Variants of an antibody Fv modelled against an ArsC family regulator

An aspartate on a helix, engaged by both antibody chains, distinguished this site on an ArsC family transcriptional regulator from Cyanobacteriota. All structures were modelled, so every effect on binding is a prediction rather than a measurement.

Target: MSDRLRVWSYNRCSTCRRALAWLQDRGQDHDLFDITSAPPLAADLAHAMDQLGRKALFNTSGQSYRALGAAAVKAMSDAEALEALSSDGKLIKRPFVICPDGTVLVGFKPEVWSETLSG

Starting Fv: VH: QVQLVQSGAEVKKPGSSVKVSCKASGGTSVYYIVHWVRQAPGQGLEWIGLIFPELGIINYNQKFKGRATITADKSTSTAYMELSSLRSEDTAVYYCARRLYDDSIPSEYWGQGTLVTVSS VL: QIQLTQSPSSLSASVGDRVTITCSASSSVENVYWYQQKPGKAPKAWIYYASSLYSGVPSRFSGSGSGTDYTLTISSLQPEDFATYYCQQNDGLSVTFGGGTKVEIK

A model of the two together, with the target as the first chain:
Amino acid sequence: MSDRLRVWSYNRCSTCRRALAWLQDRGQDHDLFDITSAPPLAADLAHAMDQLGRKALFNTSGQSYRALGAAAVKAMSDAEALEALSSDGKLIKRPFVICPDGTVLVGFKPEVWSETLSG
Amino acid sequence: QVQLVQSGAEVKKPGSSVKVSCKASGGTSVYYIVHWVRQAPGQGLEWIGLIFPELGIINYNQKFKGRATITADKSTSTAYMELSSLRSEDTAVYYCARRLYDDSIPSEYWGQGTLVTVSS
Amino acid sequence: QIQLTQSPSSLSASVGDRVTITCSASSSVENVYWYQQKPGKAPKAWIYYASSLYSGVPSRFSGSGSGTDYTLTISSLQPEDFATYYCQQNDGLSVTFGGGTKVEIK
């Protein structure tokens, strides 16, 4: 397990750019991954599902999600959702963050990030 | 089908420690998380912490941080929860629960519970 | 830390009644699970992701809600449904359970 914050982002994502700027402004060390070329592994996504539920993990505004459709995603088993998310990083809501203690952050919410990372 | 079998009931003195085991049989998933939950007599459910053995992740309820230690032995499919500096208010049934994430139908399994009684 | 408040803490109802149990979070949560527990038994997983039934859960059970407000509904109460029901959330910082709602026979 990494002792650093792990951040998956996408360079064309304005929310990701705001989150990375926020981390840099605080001097928060982290490892950065391109969510499309190096998406989170199925084990990382299963961990996130335990914390947040799978609905929170899907990028509903992206083209990959729109191509599948909300009904198809709702009909997936958890195993099918893990396979879809780990095979297509464009489906994953970003930024996707795993803290060293295993806490998962999805999307940029400054008040939540401040509380989680200040401890 | 997964079955969780916990170690037997224990009677402990204040200030001592207890270690409860939770052994799984059946199932082949590597994507599982073990939660520890307790229930004092006549009271509700209280989460103690979790372990995700595949990733080596361990997380604790802040209330138990410093007193609870959760571990797992993947070779025996057994998880453990140790609680130190026991007090009378730690008297409870302690449960393990396993949630699986790589089956086509989501599943969650609970152990039978382990009564820990702390008395002088 | 997110607190879950269940209402009511207990209720008495007759077979055939519609029963609604609420679970209110102190701040917005992404998901809620529901558990059924009978005396002397371990809890059973009942509803996941707010509204999905675990395998074997009768269709008279349903869950709904989002944000801070969630409900569990039993459309026509049966004798085997008399139990205590708990909601649960996981926000990454902690896992919390509601205080429980005991459903008793009238």
């Amino acid at each position: 397990m990494s002792d650093r914050l792990r951040v998956w982002s996408y360079n064309r994502c304005s929310t990701c750019r705001r989150a990375l700027a926020w981390l840099q402004d605080r001097g928060q060390d982290h490892d950065l991954f391109d969510i499309t070329s190096a998406p989170p592994l199925a084990a990382d996504l299963a961990h996130a599902m335990d914390q947040l539920g799978r609905k929170a993990l899907f990028n509903t505004s992206g083209q990959s999600y729109r191509a599948l459709g909300a009904a198809a995603v709702k009909a997936m088993s958890d195993a099918e959702a893990l396979e879809a998310l780990s095979s297509d990083g464009k489906l994953i809501k970003r930024p996707f963050v795993i803290c060293p203690d295993g806490t998962v952050l999805v999307g940029f919410k400054p008040e939540v990030w401040s509380e989680t990372l200040s401890g | 089908q997964v079955q969780l079998v916990q170690s037997g009931a224990e009677v402990k003195k204040p200030g001592s420690s207890v270690k409860v085991s939770c052994k799984a049989s059946g199932g082949t998933s590597v994507y599982y998380i073990v939660h520890w939950v307790r229930q004092a007599p006549g009271q509700g459910l209280e989460w103690i912490g979790l372990i995700f053995p595949e990733l080596g992740i361990i997380n604790y309820n802040q209330k138990f941080k410093g007193r609870a230690t959760i571990t797992a032995d993947k070779s025996t499919s057994t998880a453990y929860m140790e609680l130190s500096s026991l007090r009378s208010e730690d008297t409870a049934v302690y449960y393990c629960a396993r949630r699986l994430y790589d089956d086509s139908i989501p599943s969650e399994y609970w152990g039978q519970g382990t009564l820990v009684t702390v008395s002088s | 830390q997110i607190q879950l408040t269940q209402s009511p803490s207990s209720l008495s109802a007759s077979v055939g009644d519609r029963v609604t149990i609420t679970c209110s979070a102190s701040s917005s949560v992404e998901n809620v699970y529901w558990y059924q527990q009978k005396p002397g038994k371990a809890p059973k997983a009942w509803i996941y992701y707010a509204s999905s039934l675990y395998s074997g859960v009768p269709s008279r059970f349903s869950g709904s809600g989002s944000g801070t407000d969630y409900t569990l509904t039993i459309s026509s109460l049966q004798p085997e449904d008399f139990a205590t029901y708990y909601c649960q959330q996981n926000d990454g910082l902690s896992v919390t359970f509601g205080g429980g709602t005991k459903v008793e026979i009238k």

Binder residues carry the prefix H: (heavy) or L: (light), target residues have none, and numbering is sequential along each chain. At the start, that aspartate, Asp50, formed a salt bridge with H:Arg99 and hydrogen bonds with H:His35, H:Tyr101 and L:Asn90. Each round applied one edit to the running best and was compared with it.

Round 1. Threonine was tried in place of H:Asp103, a CDR-H3 residue that only grazed Ala79. The variant ranked better and was carried forward. Threonine made marginal contact with Ser77 and Ala79, too little to explain the gain, although removing a negative charge near Asp78 may have contributed.

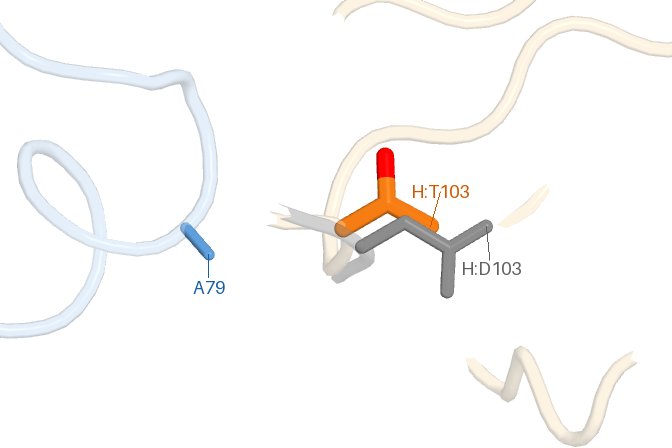
Threonine (orange) in place of H:Asp103 (gray), with target Ala79 (blue). Here and below, any dashes link polar atoms that lie close in one sampled model; the text follows the consensus of the predictions, so the two can differ.

Round 2. Aspartate went in place of L:Ser51 in CDR-L2, which had no persistent target contact. The modelled interface improved, and the edit was kept. The carboxylate formed a salt bridge with Lys74, the likely source of the benefit. Elsewhere, L:Asn31 exchanged its contact with Gly53 for a hydrogen bond to the Leu52 backbone, and H:Ile57 lost touch with Met1.

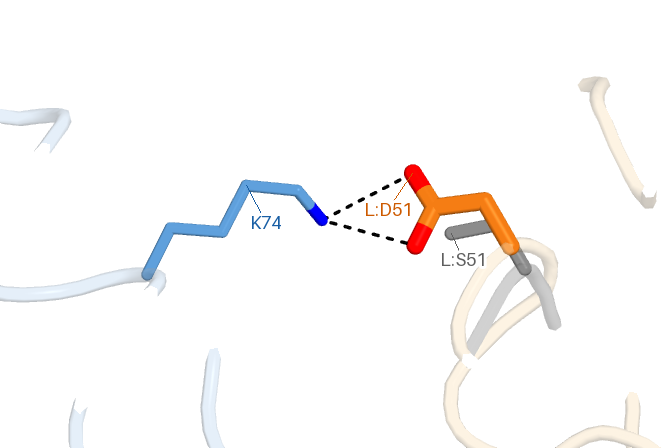
Aspartate in place of L:Ser51, with target Lys74.

Round 3. Tyrosine was put in place of H:Phe52, whose ring lay against Ala43 and His47 from CDR-H2. The edit was predicted to be deleterious and was dropped. Tyrosine retained both contacts and hydrogen-bonded to the Ala43 backbone, but L:Asn31 lost its bond to Leu52. The new bond may not have repaid the cost of stripping water from the hydroxyl.

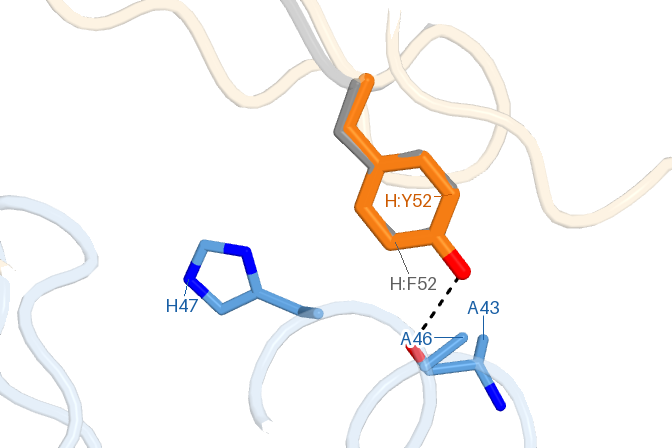
Tyrosine in place of H:Phe52, with target Ala43, Ala46 and His47.

Round 4. Tyrosine was tested in place of H:His35, the CDR-H1 hydrogen-bond partner of Asp50. This was computed to be highly unfavorable, so histidine stayed. The complex could not be modelled reliably; the longer side chain plausibly crowded the groups gathered around Asp50.

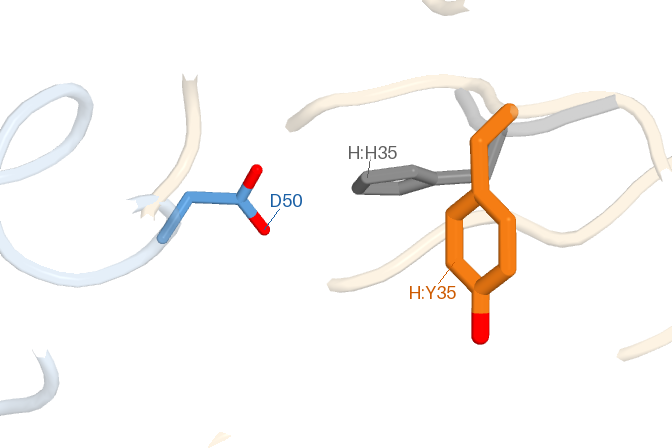
Tyrosine in place of H:His35, overlaid on the earlier pose, with target Asp50.

Round 5. Tryptophan went in place of H:Tyr101 in CDR-H3. The tyrosine had rested against Ala46, Met49, Asp50 and Asp78, hydrogen-bonded to Asp50 and shared a backbone hydrogen bond with Ala79. The variant ranked far worse and was discarded. No dependable binding geometry emerged. Indole was perhaps too bulky for this space, and it offered no hydroxyl to Asp50.

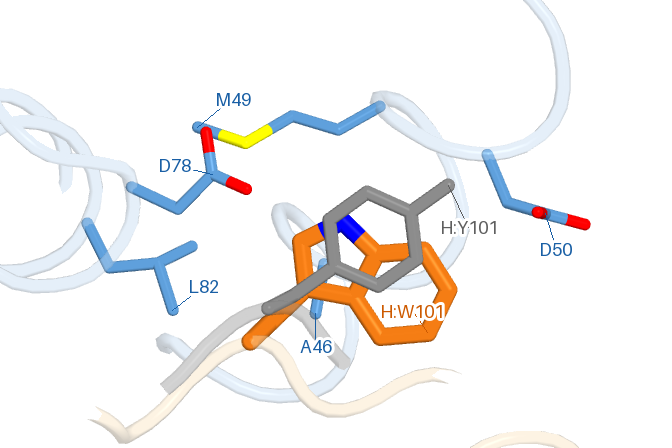
Tryptophan in place of H:Tyr101, with target Ala46, Met49, Asp50, Asp78 and Leu82.

Round 6. Lysine was tried in place of H:Arg99, the CDR-H3 residue salt-bridged to Asp50. The edit was predicted to be neutral, and the running best kept arginine. Lysine preserved the bridge, although L:Tyr49 no longer packed against Asp78. Either cation apparently met the need for a countercharge.

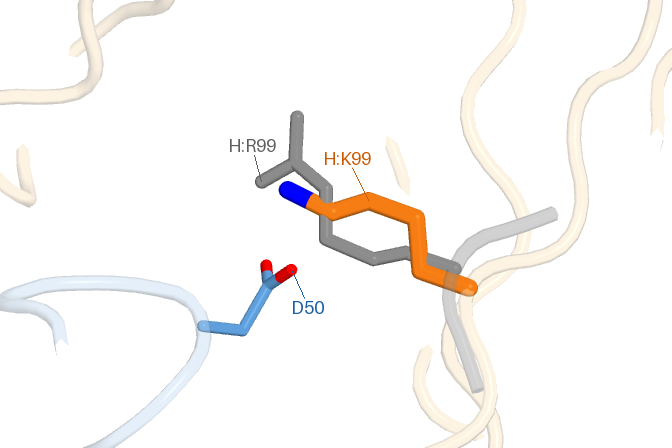
Lysine in place of H:Arg99, with target Asp50.

Round 7. Aspartate was put in place of H:Leu100, which brushed Asp78 from CDR-H3. On modelling, the edit was expected to help, and it joined the running best. Aspartate touched Asp78 just as lightly, while L:Asn31 regained contact with Gly53 and lost its bond to the Leu52 backbone. These contacts did not account for the improvement.

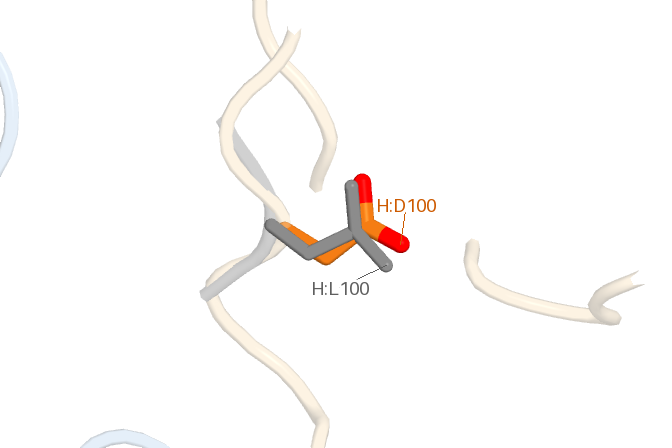
Aspartate in place of H:Leu100, with no target residue near enough to draw.

Round 8. Arginine was tested in place of H:Tyr101, which still contacted Ala46, Met49 and Asp78 and both packed and hydrogen-bonded with Asp50. The modelled interface deteriorated, and tyrosine was retained. Arginine formed salt bridges with Asp50 and Asp78 but packed only against Ala46. L:Asn31 added contacts with Gln51, Leu52 and the Asp50 backbone. Charge pairing seemingly could not make up for the lost ring packing.

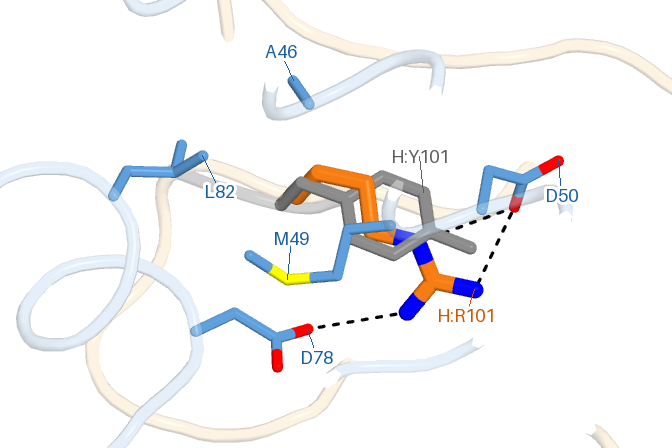
Arginine in place of H:Tyr101, with target Ala46, Met49, Asp50, Asp78 and Leu82.

Round 9. Phenylalanine went in place of H:Tyr31, the CDR-H1 residue covering Ala42, Ala43, Ala46 and Leu82. The variant ranked about level with the running best and was not adopted. Phenylalanine covered the same nonpolar patch, suggesting that the hydroxyl contributed little.

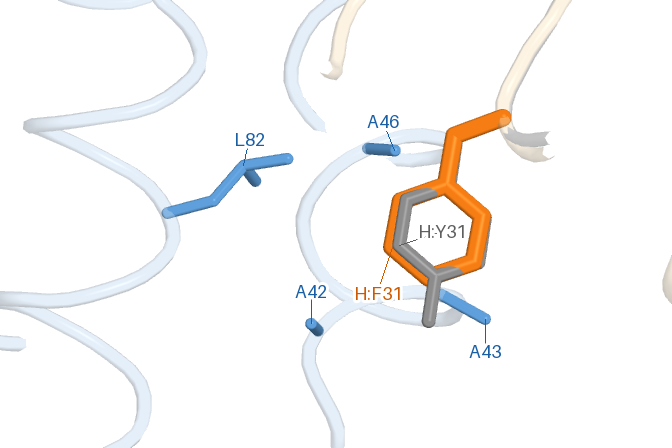
Phenylalanine in place of H:Tyr31, with target Ala42, Ala43, Ala46 and Leu82.

Round 10. Asparagine was tried in place of H:Tyr101, the ring that bonded to Asp50 amid Ala46, Met49 and Asp78. Predicted to be strongly deleterious, the edit was rejected. The model gave no trustworthy placement of the Fv. Asparagine can donate hydrogen bonds, but it was probably too short to reproduce the reach and packing of tyrosine.

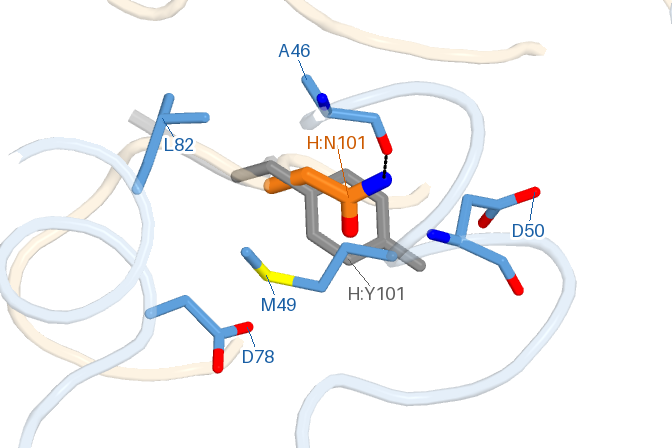
Asparagine in place of H:Tyr101, with target Ala46, Met49, Asp50, Asp78 and Leu82.

Round 11. Aspartate was put in place of H:Tyr31, which lay across Ala42, Ala43, Ala46 and Leu82. The edit was expected to hurt binding severely and was not kept. Aspartate reached only Ala43 and Ala46; L:Asn31 also lost Gly53, while H:Tyr101 recovered its backbone bond to Ala79. Setting a small, charged group against a hydrophobic patch was the likely cost.

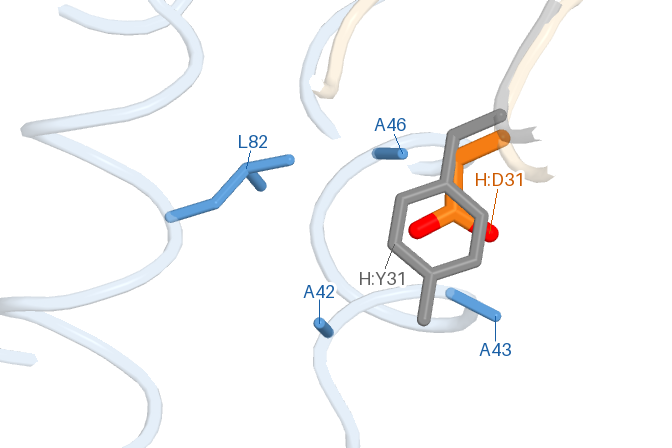
Aspartate in place of H:Tyr31, with target Ala42, Ala43, Ala46 and Leu82.

Round 12. Histidine was tested in place of L:Glu30 in CDR-L1, which touched Ala56 and formed a salt bridge with Lys109. The modelled interface was about as good as before, and glutamate remained. Histidine lay against Leu52 and Ala56 without the bridge, so added packing may have offset the lost ion pair.

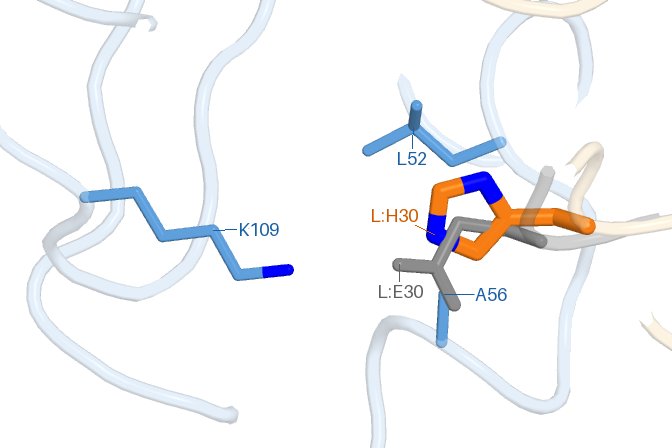
Histidine in place of L:Glu30, with target Leu52, Ala56 and Lys109.

Round 13. Leucine went in place of H:Asp102, a CDR-H3 residue in glancing contact with Ala79. The result was computed to be very unfavorable, leaving the running best unchanged. The variant had no reliably predicted binding mode. So slight an original contact could not explain the loss; aspartate may instead have supported the shape of the loop.

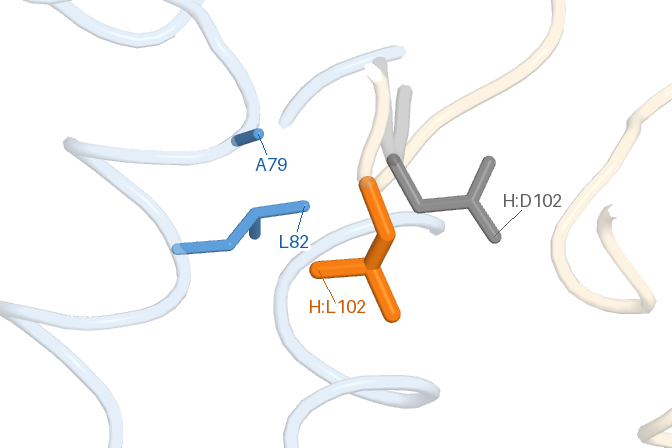
Leucine in place of H:Asp102, with target Ala79 and Leu82.

Round 14. Tyrosine was tried in place of the same H:Asp102, at the fringe of Ala79. This variant ranked far worse and was set aside. Its position on the target remained uncertain. The shared result for aliphatic and aromatic replacements suggested that the loop needed a small or acidic residue here.

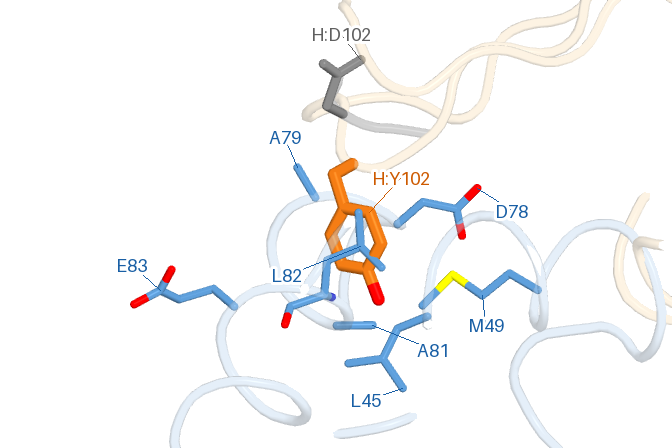
Tyrosine in place of H:Asp102, overlaid on the earlier pose, with target residues including Met49, Asp78, Ala79 and Leu82.

Round 15. Arginine was put in place of L:Gly92 in CDR-L3, which scarcely reached Gln51 and Thr103. The edit was predicted to be beneficial and was adopted. Arginine lay against target Thr103 and Val112, and neighboring L:Leu93 gained contacts with Gln51, Gly102 and Thr103. No salt bridge appeared, so the gain probably came from broader packing.

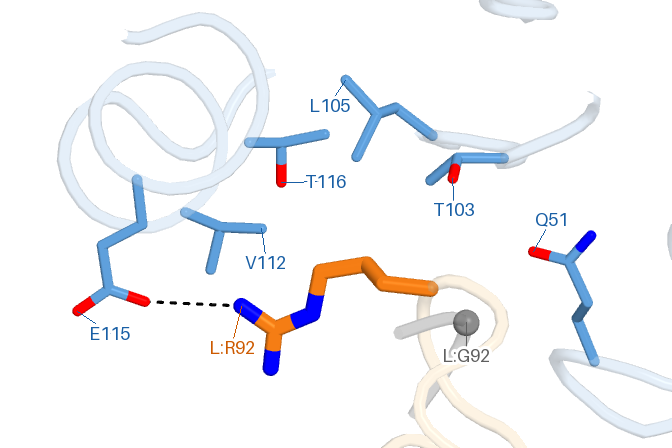
Arginine in place of L:Gly92, with target residues including Gln51, Thr103 and Val112.

The best design overall carried H:Asp100, H:Thr103, L:Asp51 and L:Arg92. It ranked far better than the start, and its interface was predicted with confidence.

Final Fv: VH: QVQLVQSGAEVKKPGSSVKVSCKASGGTSVYYIVHWVRQAPGQGLEWIGLIFPELGIINYNQKFKGRATITADKSTSTAYMELSSLRSEDTAVYYCARRDYDTSIPSEYWGQGTLVTVSS VL: QIQLTQSPSSLSASVGDRVTITCSASSSVENVYWYQQKPGKAPKAWIYYADSLYSGVPSRFSGSGSGTDYTLTISSLQPEDFATYYCQQNDRLSVTFGGGTKVEIK

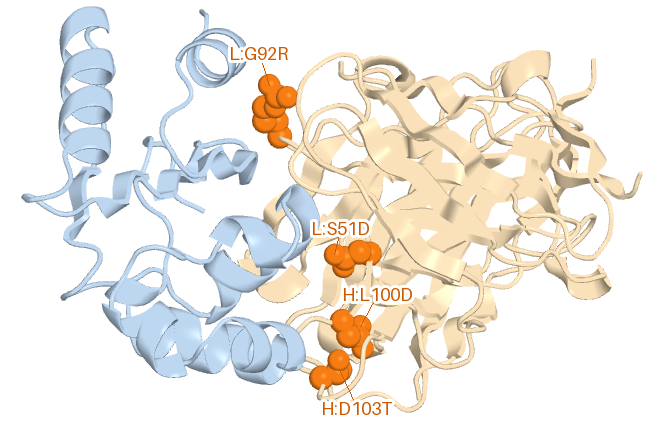
The final complex, with the target pale blue, the binder pale orange and side chains that differ from the start as orange spheres.

Taken together, the predictions favored a binder that surrounded Asp50 with hydrogen bonds from H:His35, H:Tyr101 and L:Asn90 and a positive charge, arginine or lysine, at H:99. Tyrosine at H:101, combining ring packing with a hydroxyl, outranked every replacement tried. The adjoining helical surface suited aromatic rings: tyrosine or phenylalanine at H:31, and phenylalanine at H:52.

Around this core, the models preferred aspartate at L:51, which paired with Lys55 and Lys74 in the final complex, and arginine at L:92, long enough to reach Val112. They accepted glutamate or histidine at L:30. In CDR-H3 they favored aspartate at H:100 and H:102 and threonine at H:103, for reasons the contacts left unclear. They argued against extra bulk beside Asp50, a hydroxyl at H:52, a carboxylate on the nonpolar patch under H:31, and large hydrophobic residues at H:102.